# Mutations in a nanobody designed against a rhodanese-related sulfurtransferase

The target was a rhodanese-related sulfurtransferase from Cystobacterineae.

Target sequence: MLDDLEWLEQWYAAQCQGDWAEDRGVVIESLDNPGWMLRVDLRGTALEGRTTEALVHRSGEPPSEENGNLGGEEWMECSIKEGRFVGAGDPTKLRALLRCFRAWAEQE

Starting nanobody, numbered sequentially along its chain: QLQLVESGGGLVQAGGSMRLSCAASGSTKGLGSGWHRQAPGKQRELVAAILNRELYYDDSVKGRFTISRDNTKNTVYLQMNSLKVEDTAVYYCARISYVTYEVKYWGQGTQVTVSS

This is the structural model for those sequences.
């Protein structure tokens, strides 16, 4: 069974056929409120045809007027925005973000 | 429901300073922070933001305004120095999604008026 980090490494390597990695690529970083962010530029990759803006996943949502003010300590959100997969989550969600991207990318 | 309450606005002479505060009632986890303003007859515009340790300032305020926050008080600040008449506006506190960049919560606004 390929774990999600190994999968991401292999997916990334497959995209490095041209100059995609020069100005695009993958970013994983910690957030200042606190948490994790995963951002993947989909343009110029095998996933470019799937860049229609969409909500991919939301759980434990941050407080908002649309959601009521029911946000808890755990939260995660992933979307397709401006040609990118963008995910963010609380400090326990790094693996979940990787899983979310993989699950979304492997659909179809 | 998260509520944002601005304070510290008012009247100030050009060249003066003012500090705006925005206290949040409720969890702001998963949200970045920003300040917007709307001058009479103009569109609301982003003035300053903190998003993932990165600071943004509109060119018209760079070097004069400083955004900061105190997470222990759940409060965001905008320090405004060397104020100009064109800084006159209603200033709004905002909390922003890290993912979509949408403003999820607006404050009620506080008037800042800079007289010559």
């Amino acid at each position: 069974m390929l774990d999600d980090l190994e999968w991401l490494e292999q997916w990334y390597a497959a995209q490095c056929q041209g100059d995609w990695a020069e100005d695009r690529g993958v970013v994983i970083e910690s957030l200042d409120n606190p948490g994790w962010m995963l951002r993947v530029d989909l343009r110029g990759t095998a996933l470019e045809g799937r860049t229609t803006e969409a909500l991919v996943h939301r759980s434990g949502e941050p407080p908002s007027e649309e959601n009521g003010n029911l946000g808890g300590e755990e939260w995660m959100e992933c979307s397709i925005k401006e040609g990118r997969f963008v995910g963010a989550g609380d400090p326990t969600k790094l693996r979940a973000l990787l899983r979310c991207f993989r699950a979304w990318a492997e659909q179809e | 429901q998260l509520q944002l309450v601005e304070s510290g606005g008012g009247l100030v002479q050009a060249g003066g300073s003012m500090r705006l505060s925005c206290a949040a009632s409720g969890s702001t986890k998963g949200l970045g922070s920003g300040w917007h303003r709307q001058a009479p007859g103009k569109q609301r515009e982003l003035v300053a933001a903190i998003l993932n340790r990165e600071l943004y300032y509109d060119d018209s305020v760079k070097g004069r305004f400083t955004i900061s926050r105190d997470n222990t008080k759940n409060t965001v600040y905008l320090q405004m120095n060397s104020l100009k008449v064109e800084d006159t506006a209603v200033y709004y506190c905002a909390r922003i999604s890290y993912v979509t960049y949408e403003v999820k919560y607006w404050g009620q606004g506080t008037q800042v008026t800079v007289s010559s």

Every structure here came from a model, and every effect on binding was computed from those structures rather than measured.

## Lysine 29 to leucine

The first mutant changed lysine 29 to leucine in CDR1, and computed binding went down sharply. The lysine had formed a salt bridge with the target's Glu73. With leucine, the nanobody could not be placed reliably, which suggested that a purely aliphatic side chain was a poor partner for that acid.

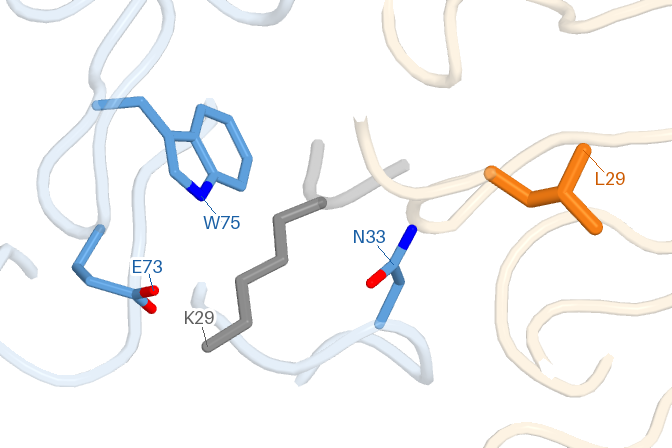
Lysine 29 (gray) to leucine (orange), overlaid on the earlier pose, with target Asn33, Glu73 and Trp75 (blue). Each close-up shows one of several predicted models, with close polar atoms joined by dashes; the text goes by what most predictions agree on, which may be fewer bonds.

## Valine 99 to aspartate

Changing valine 99 to aspartate in CDR3 was predicted to be damaging. The valine had rested against target strand residues Glu77, Ser79, Val86, Gly87 and Ala88. The mutant had no dependable pose, plausibly because aspartate would bury a negative charge beside Glu77.

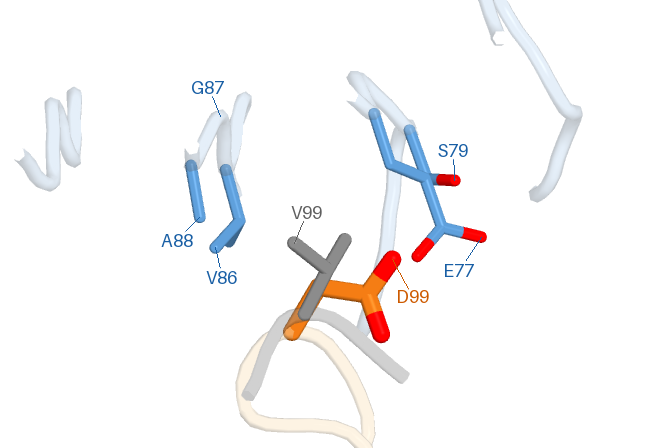
Valine 99 to aspartate, overlaid on the earlier pose, with target Glu77, Ser79, Val86, Gly87 and Ala88.

## Serine 97 to tyrosine

With serine 97 changed to tyrosine in CDR3, predicted affinity was lower. The serine had hydrogen-bonded to target Glu77, and no convincing complex emerged for the mutant. Tyrosine also has a hydroxyl, but its ring may have been too large for the space.

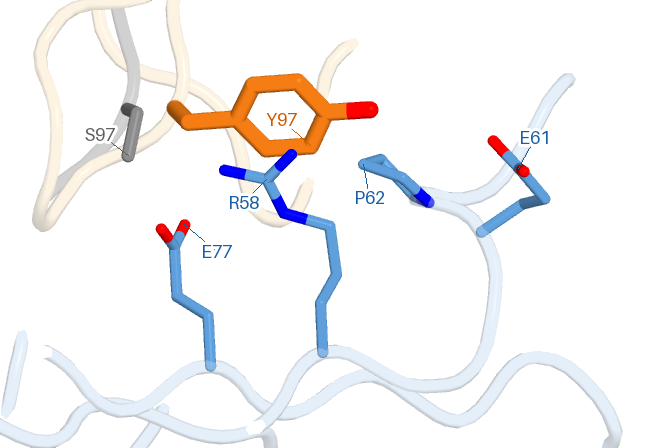
Serine 97 to tyrosine, with target Arg58, Glu61, Pro62 and Glu77.

## Asparagine 52 to tryptophan and tyrosine 105 to alanine

Asparagine 52 to tryptophan in CDR2, together with tyrosine 105 to alanine in CDR3, was predicted to be neutral. Tryptophan kept the hydrogen bond to target Glu29 and lay against Glu29, Leu31 and Asp32, while alanine gave up a hydrogen bond to the target's Pro63 backbone. The binder's Glu54 gained a salt bridge to target Arg39, but its Arg53 lost contacts. Gains and losses may have cancelled, and neither mutation was kept.

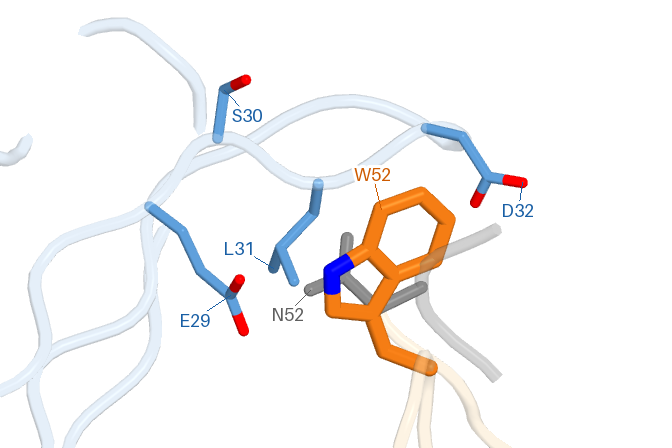
Asparagine 52 to tryptophan, with target Glu29, Ser30, Leu31 and Asp32.

## Tyrosine 98 to serine

Tyrosine 98 to serine in CDR3 was predicted to be tolerated, though it was not adopted. The tyrosine had packed against target Leu31, Asn33 and Met37 and hydrogen-bonded to Asp32. Serine offered only a hydrogen bond to Asn33, and bonds from CDR1 and CDR2 also disappeared. The contacts did not explain why this cost so little.

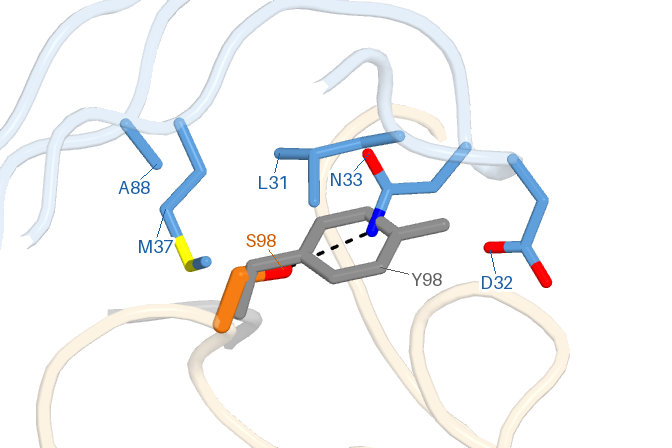
Tyrosine 98 to serine, with target Leu31, Asp32, Asn33, Met37 and Ala88.

## Threonine 28 to alanine and leucine 51 to aspartate

Combining threonine 28 to alanine in CDR1 with leucine 51 to aspartate in CDR2 was predicted to be strongly deleterious, and left the pose uncertain. Thr28 had bonded to target Asn33 through its backbone, which alanine retains, and Leu51 had made no lasting target contact. The new charge might have disturbed the nanobody itself, but the two effects could not be separated.

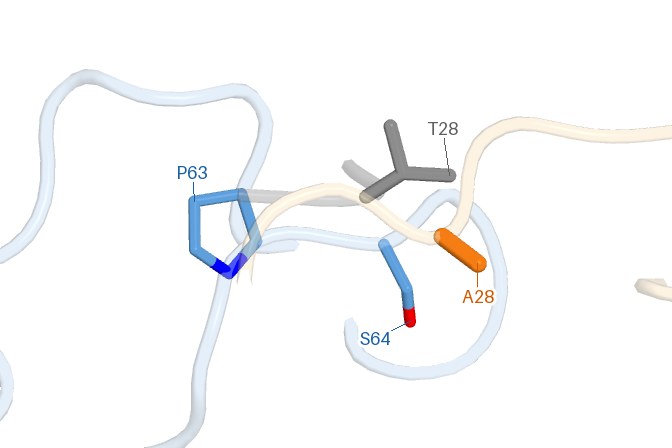
Threonine 28 to alanine, with target Pro63 and Ser64.

## Glutamate 54 to arginine and tyrosine 101 to glycine

Glutamate 54 to arginine in CDR2 and tyrosine 101 to glycine in CDR3 left computed binding about level. Neither original residue had consistently touched the target. Arginine found a salt bridge with target Glu29, perhaps offset by the binder's Leu31 leaving target Pro62 and its Ser97 losing target Glu77. The starting nanobody remained the best design so far.

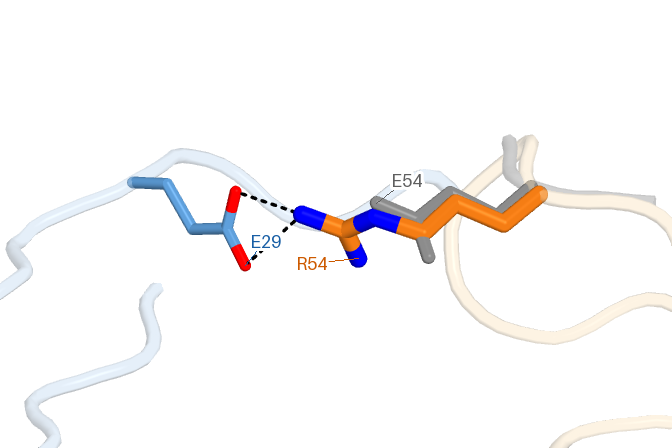
Glutamate 54 to arginine, with target Glu29.

## Lysine 104 to arginine

When lysine 104 in CDR3 was changed to arginine, computed binding went up, and this mutant became the best design so far. Both side chains sat near the target's Arg58, positive beside positive. Arginine spreads its charge more widely and offers more hydrogen-bond donors, which may have helped, but the contacts showed no clear cause.

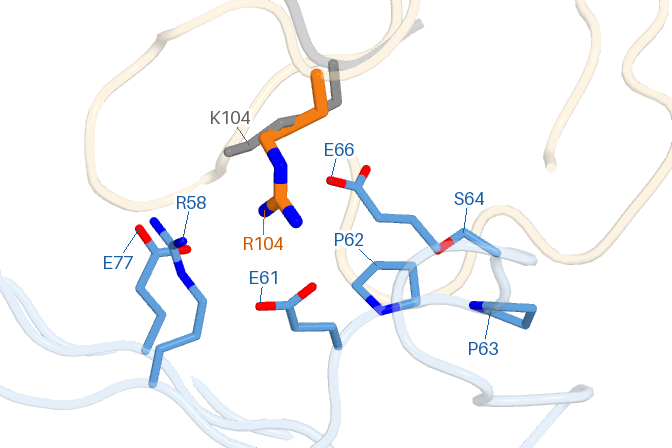
Lysine 104 to arginine, with target residues including Arg58, Glu61, Glu66 and Glu77.

## Leucine 31 to glutamine and valine 99 to tyrosine

On the Arg104 design, leucine 31 to glutamine in CDR1 and valine 99 to tyrosine in CDR3 made predicted affinity much lower. The leucine had touched target Pro62 and bonded through its backbone to Asn33, while the valine had sat against the strands. No trustworthy pose remained. Crowding by tyrosine, lost nonpolar contact from leucine, or both could have been responsible.

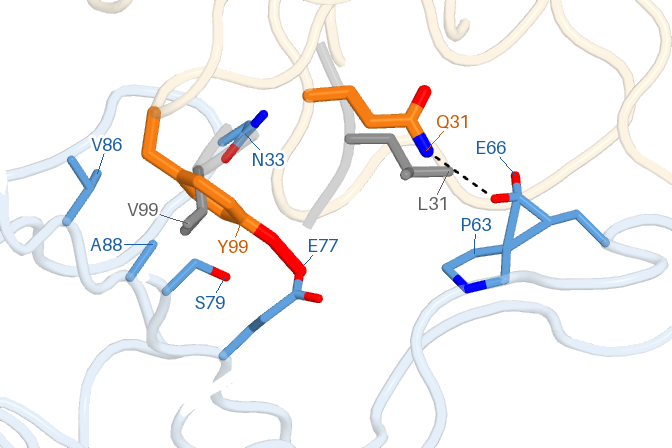
Leucine 31 to glutamine and valine 99 to tyrosine, with target residues including Asn33, Pro63, Glu77 and Val86.

## Leucine 31 to tyrosine

Leucine 31 to tyrosine, made alone, was predicted to be deleterious. Tyrosine preserved both the backbone hydrogen bond to target Asn33 and the packing against Pro62. However, the binder's Tyr105 lost its bond to the target's Pro63 backbone, so the larger ring may have unsettled its surroundings.

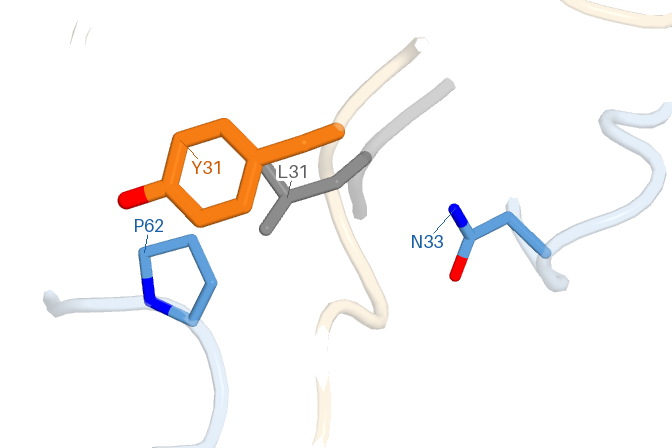
Leucine 31 to tyrosine, with target Asn33 and Pro62.

## Lysine 29 to arginine and glycine 32 to alanine

Two CDR1 mutations, lysine 29 to arginine and glycine 32 to alanine, were together predicted to be advantageous, and both were carried forward. In the best design so far, the lysine had only grazed target Glu73 and its neighbours. Arginine both packed against Glu73 and formed a salt bridge with it, and the binder's Arg53 gained a bond to the target's Leu31 backbone. Alanine made no steady contact but might have stiffened the loop, so the credit belonged to the pair.

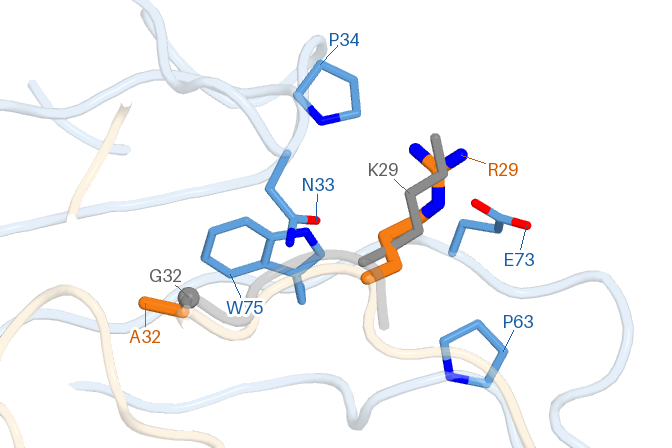
Lysine 29 to arginine and glycine 32 to alanine, with target Asn33, Pro34, Pro63, Glu73 and Trp75.

## Serine 27 to methionine

Computed binding went down when serine 27 in CDR1 was changed to methionine. Serine had nestled against target Pro63, whereas methionine merely brushed Leu70. The binder's Gly30 and Arg53 lost hydrogen bonds, and a new salt bridge from its Glu102 to target Arg58 apparently did not compensate.

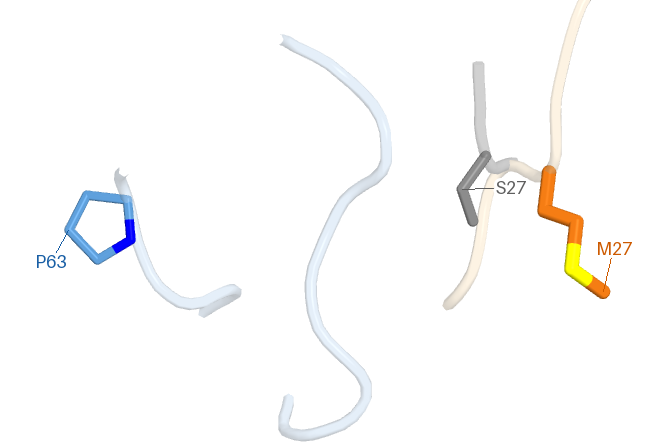
Serine 27 to methionine, with target Pro63.

## Arginine 29 to lysine and serine 33 to methionine

Returning arginine 29 to lysine while changing serine 33 to methionine, also in CDR1, was predicted to be severely damaging. Arginine had engaged target Glu73, serine had lacked a regular partner, and the mutant could not be positioned with confidence. Lysine had supported a pose earlier, which cast suspicion on methionine without isolating it.

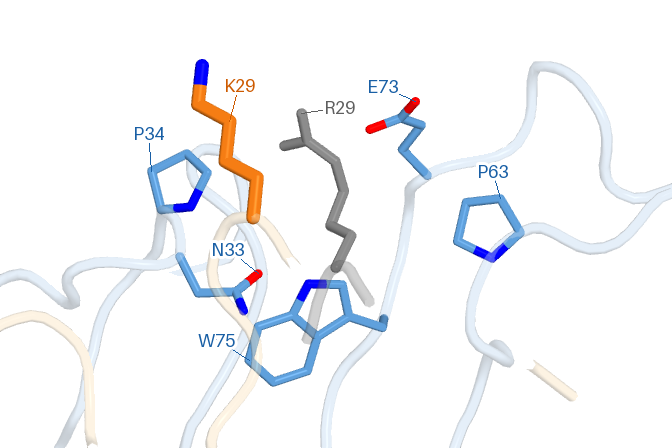
Arginine 29 to lysine, overlaid on the earlier pose, with target Asn33, Pro34, Pro63, Glu73 and Trp75.

## Tyrosine 101 to glutamate

Tyrosine 101 to glutamate in CDR3 was predicted to be neutral and was not retained. Neither residue held a stable contact with the target, which probably explained why exchanging a ring for an acid mattered so little.

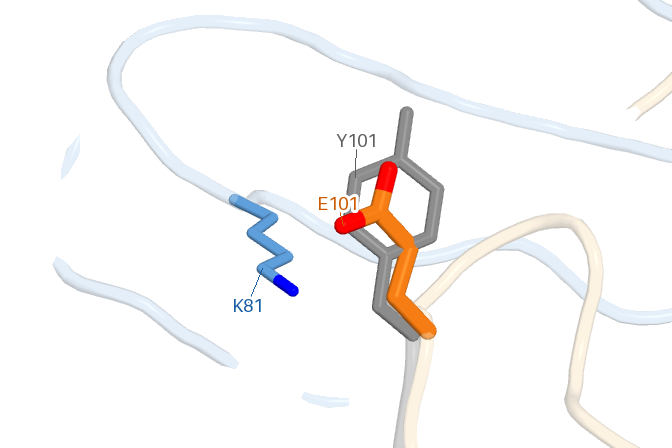
Tyrosine 101 to glutamate, with target Lys81.

## Arginine 29 to tyrosine and asparagine 52 to serine

Predicted affinity was about the same after arginine 29 to tyrosine and asparagine 52 to serine, and neither was kept. Tyrosine replaced the salt bridge with packing against target Pro34, Glu73 and Trp75 and a hydrogen bond to the Glu73 backbone. Serine held on to target Glu29 but lost asparagine's contacts with Ser30, Leu31 and Asp32. The pose shifted and the binder's Glu54 paired with target Arg39, suggesting a different but comparable arrangement.

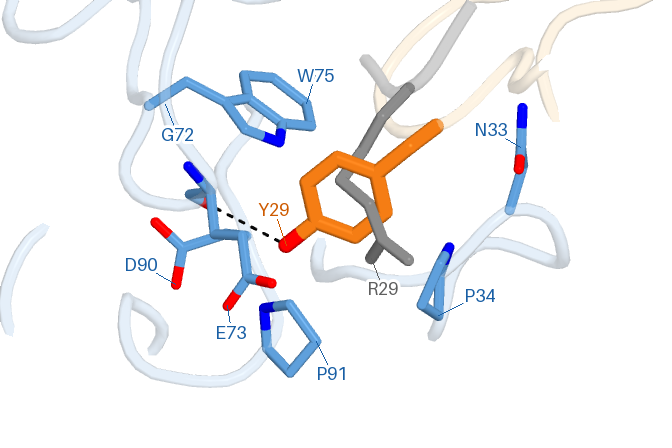
Arginine 29 to tyrosine, with target residues including Pro34, Glu73 and Trp75.

## Serine 97 to aspartate

Serine 97 to aspartate sent computed binding steeply down. A hydroxyl that had hydrogen-bonded to target Glu77 gave way to a negative charge beside that same acid, making repulsion the likely cause. The binder's Arg29 also lost its packing against target Glu73.

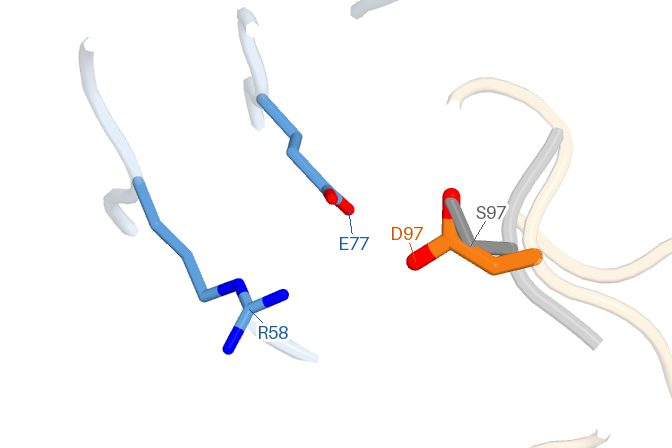
Serine 97 to aspartate, with target Arg58 and Glu77.

## Valine 99 to isoleucine and arginine 104 to lysine

With valine 99 changed to isoleucine and arginine 104 to lysine, predicted affinity was far lower. Isoleucine kept valine's strand contacts except target Ser79. Lysine, like the arginine it replaced, lay near target Arg58 and formed a salt bridge with Glu77. Elsewhere, the binder's Gly30, Ser97 and Tyr98 lost contacts with target Asn33, Glu77 and Met37, respectively. Extra bulk may have displaced the loop, but this mutant also undid an earlier gain.

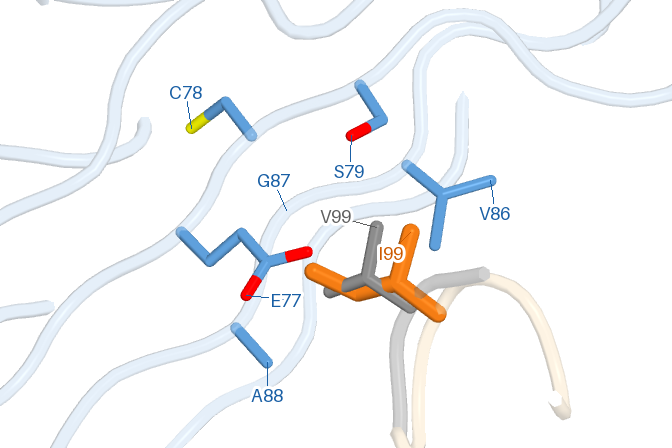
Valine 99 to isoleucine, with target Glu77, Cys78, Ser79, Val86, Gly87 and Ala88.

## Serine 33 to proline and isoleucine 96 to leucine

Serine 33 to proline in CDR1, paired with isoleucine 96 to leucine in CDR3, was predicted to be beneficial, and both joined the best design so far. Neither position steadily contacted the target before or after, and the binder's Asn52 even lost its hydrogen bond to target Glu29. The contacts left the gain unexplained, although better-supported loops were one possibility.

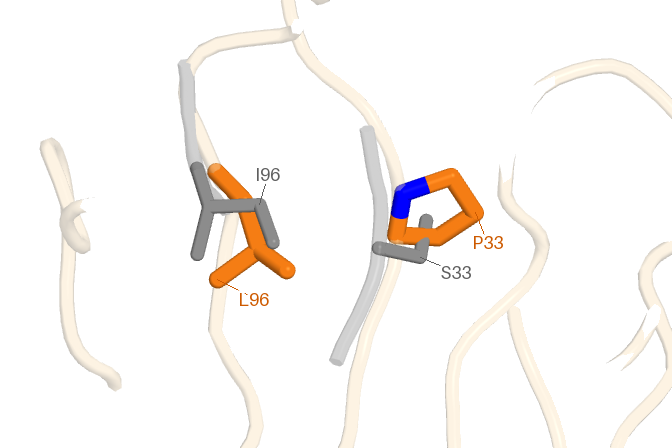
Serine 33 to proline and isoleucine 96 to leucine, with no target residue near enough to show.

## Serine 27 to tyrosine

Serine 27 to tyrosine was predicted to be damaging. Tyrosine kept serine's contact with target Pro63 and added packing against Leu70, so the contacts alone did not account for the decline. Taken with the methionine result, it suggested that this position suited a small residue.

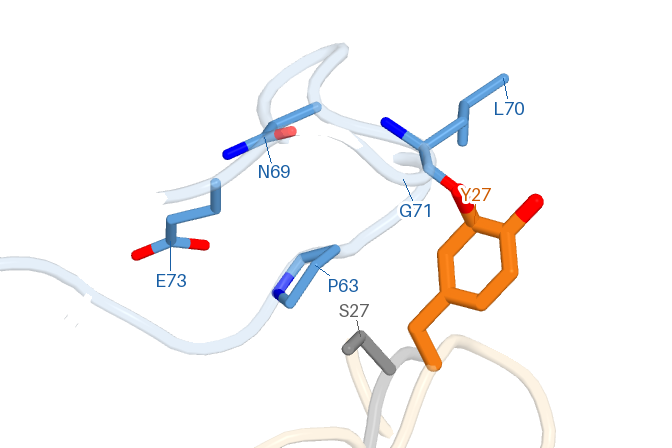
Serine 27 to tyrosine, with target Pro63, Asn69, Leu70, Gly71 and Glu73.

## The resulting design

The overall best design carried lysine 29 to arginine, glycine 32 to alanine, serine 33 to proline, isoleucine 96 to leucine and lysine 104 to arginine. Its predicted affinity was much higher than at the start, and its interface was modelled with moderate confidence.

Final sequence: QLQLVESGGGLVQAGGSMRLSCAASGSTRGLAPGWHRQAPGKQRELVAAILNRELYYDDSVKGRFTISRDNTKNTVYLQMNSLKVEDTAVYYCARLSYVTYEVRYWGQGTQVTVSS

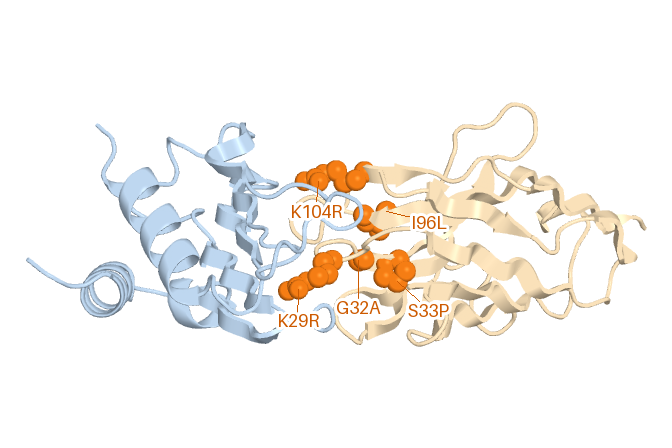
The final complex, with the target pale blue, the binder pale orange and the changed side chains as orange spheres.

## What the predictions favored

Against the target's strands, the predictions favored compact CDR3 residues: a small hydrogen-bond donor, Ser97, facing target Glu77, and a small nonpolar Val99 on the patch around Val86. Arginine was preferred to lysine at binder position 104, where it ended up paired with target Glu77 despite nearby Arg58.

The target's stretch from Ser30 to Asn33 was held by the binder's CDR1 backbone, Asn52, Arg53, Tyr98 and framework Arg69, which formed a salt bridge with target Asp32. Binder positions 52 and 98 tolerated some substitution, as did the noncontacting position 101. In CDR1, the predictions favored a small residue at 27, leucine at 31, and a side chain at 29 able to engage target Glu73, as arginine did. Binder positions 32, 33 and 96 lacked steady contacts yet took part in paired gains, so loop shape probably mattered too.

The changes to avoid, by these predictions, were acids facing target Glu77, bulky residues at binder positions 27 and 97, leucine at 29, tyrosine at 31 and, on the evidence of double mutants only, anything larger than valine at 99.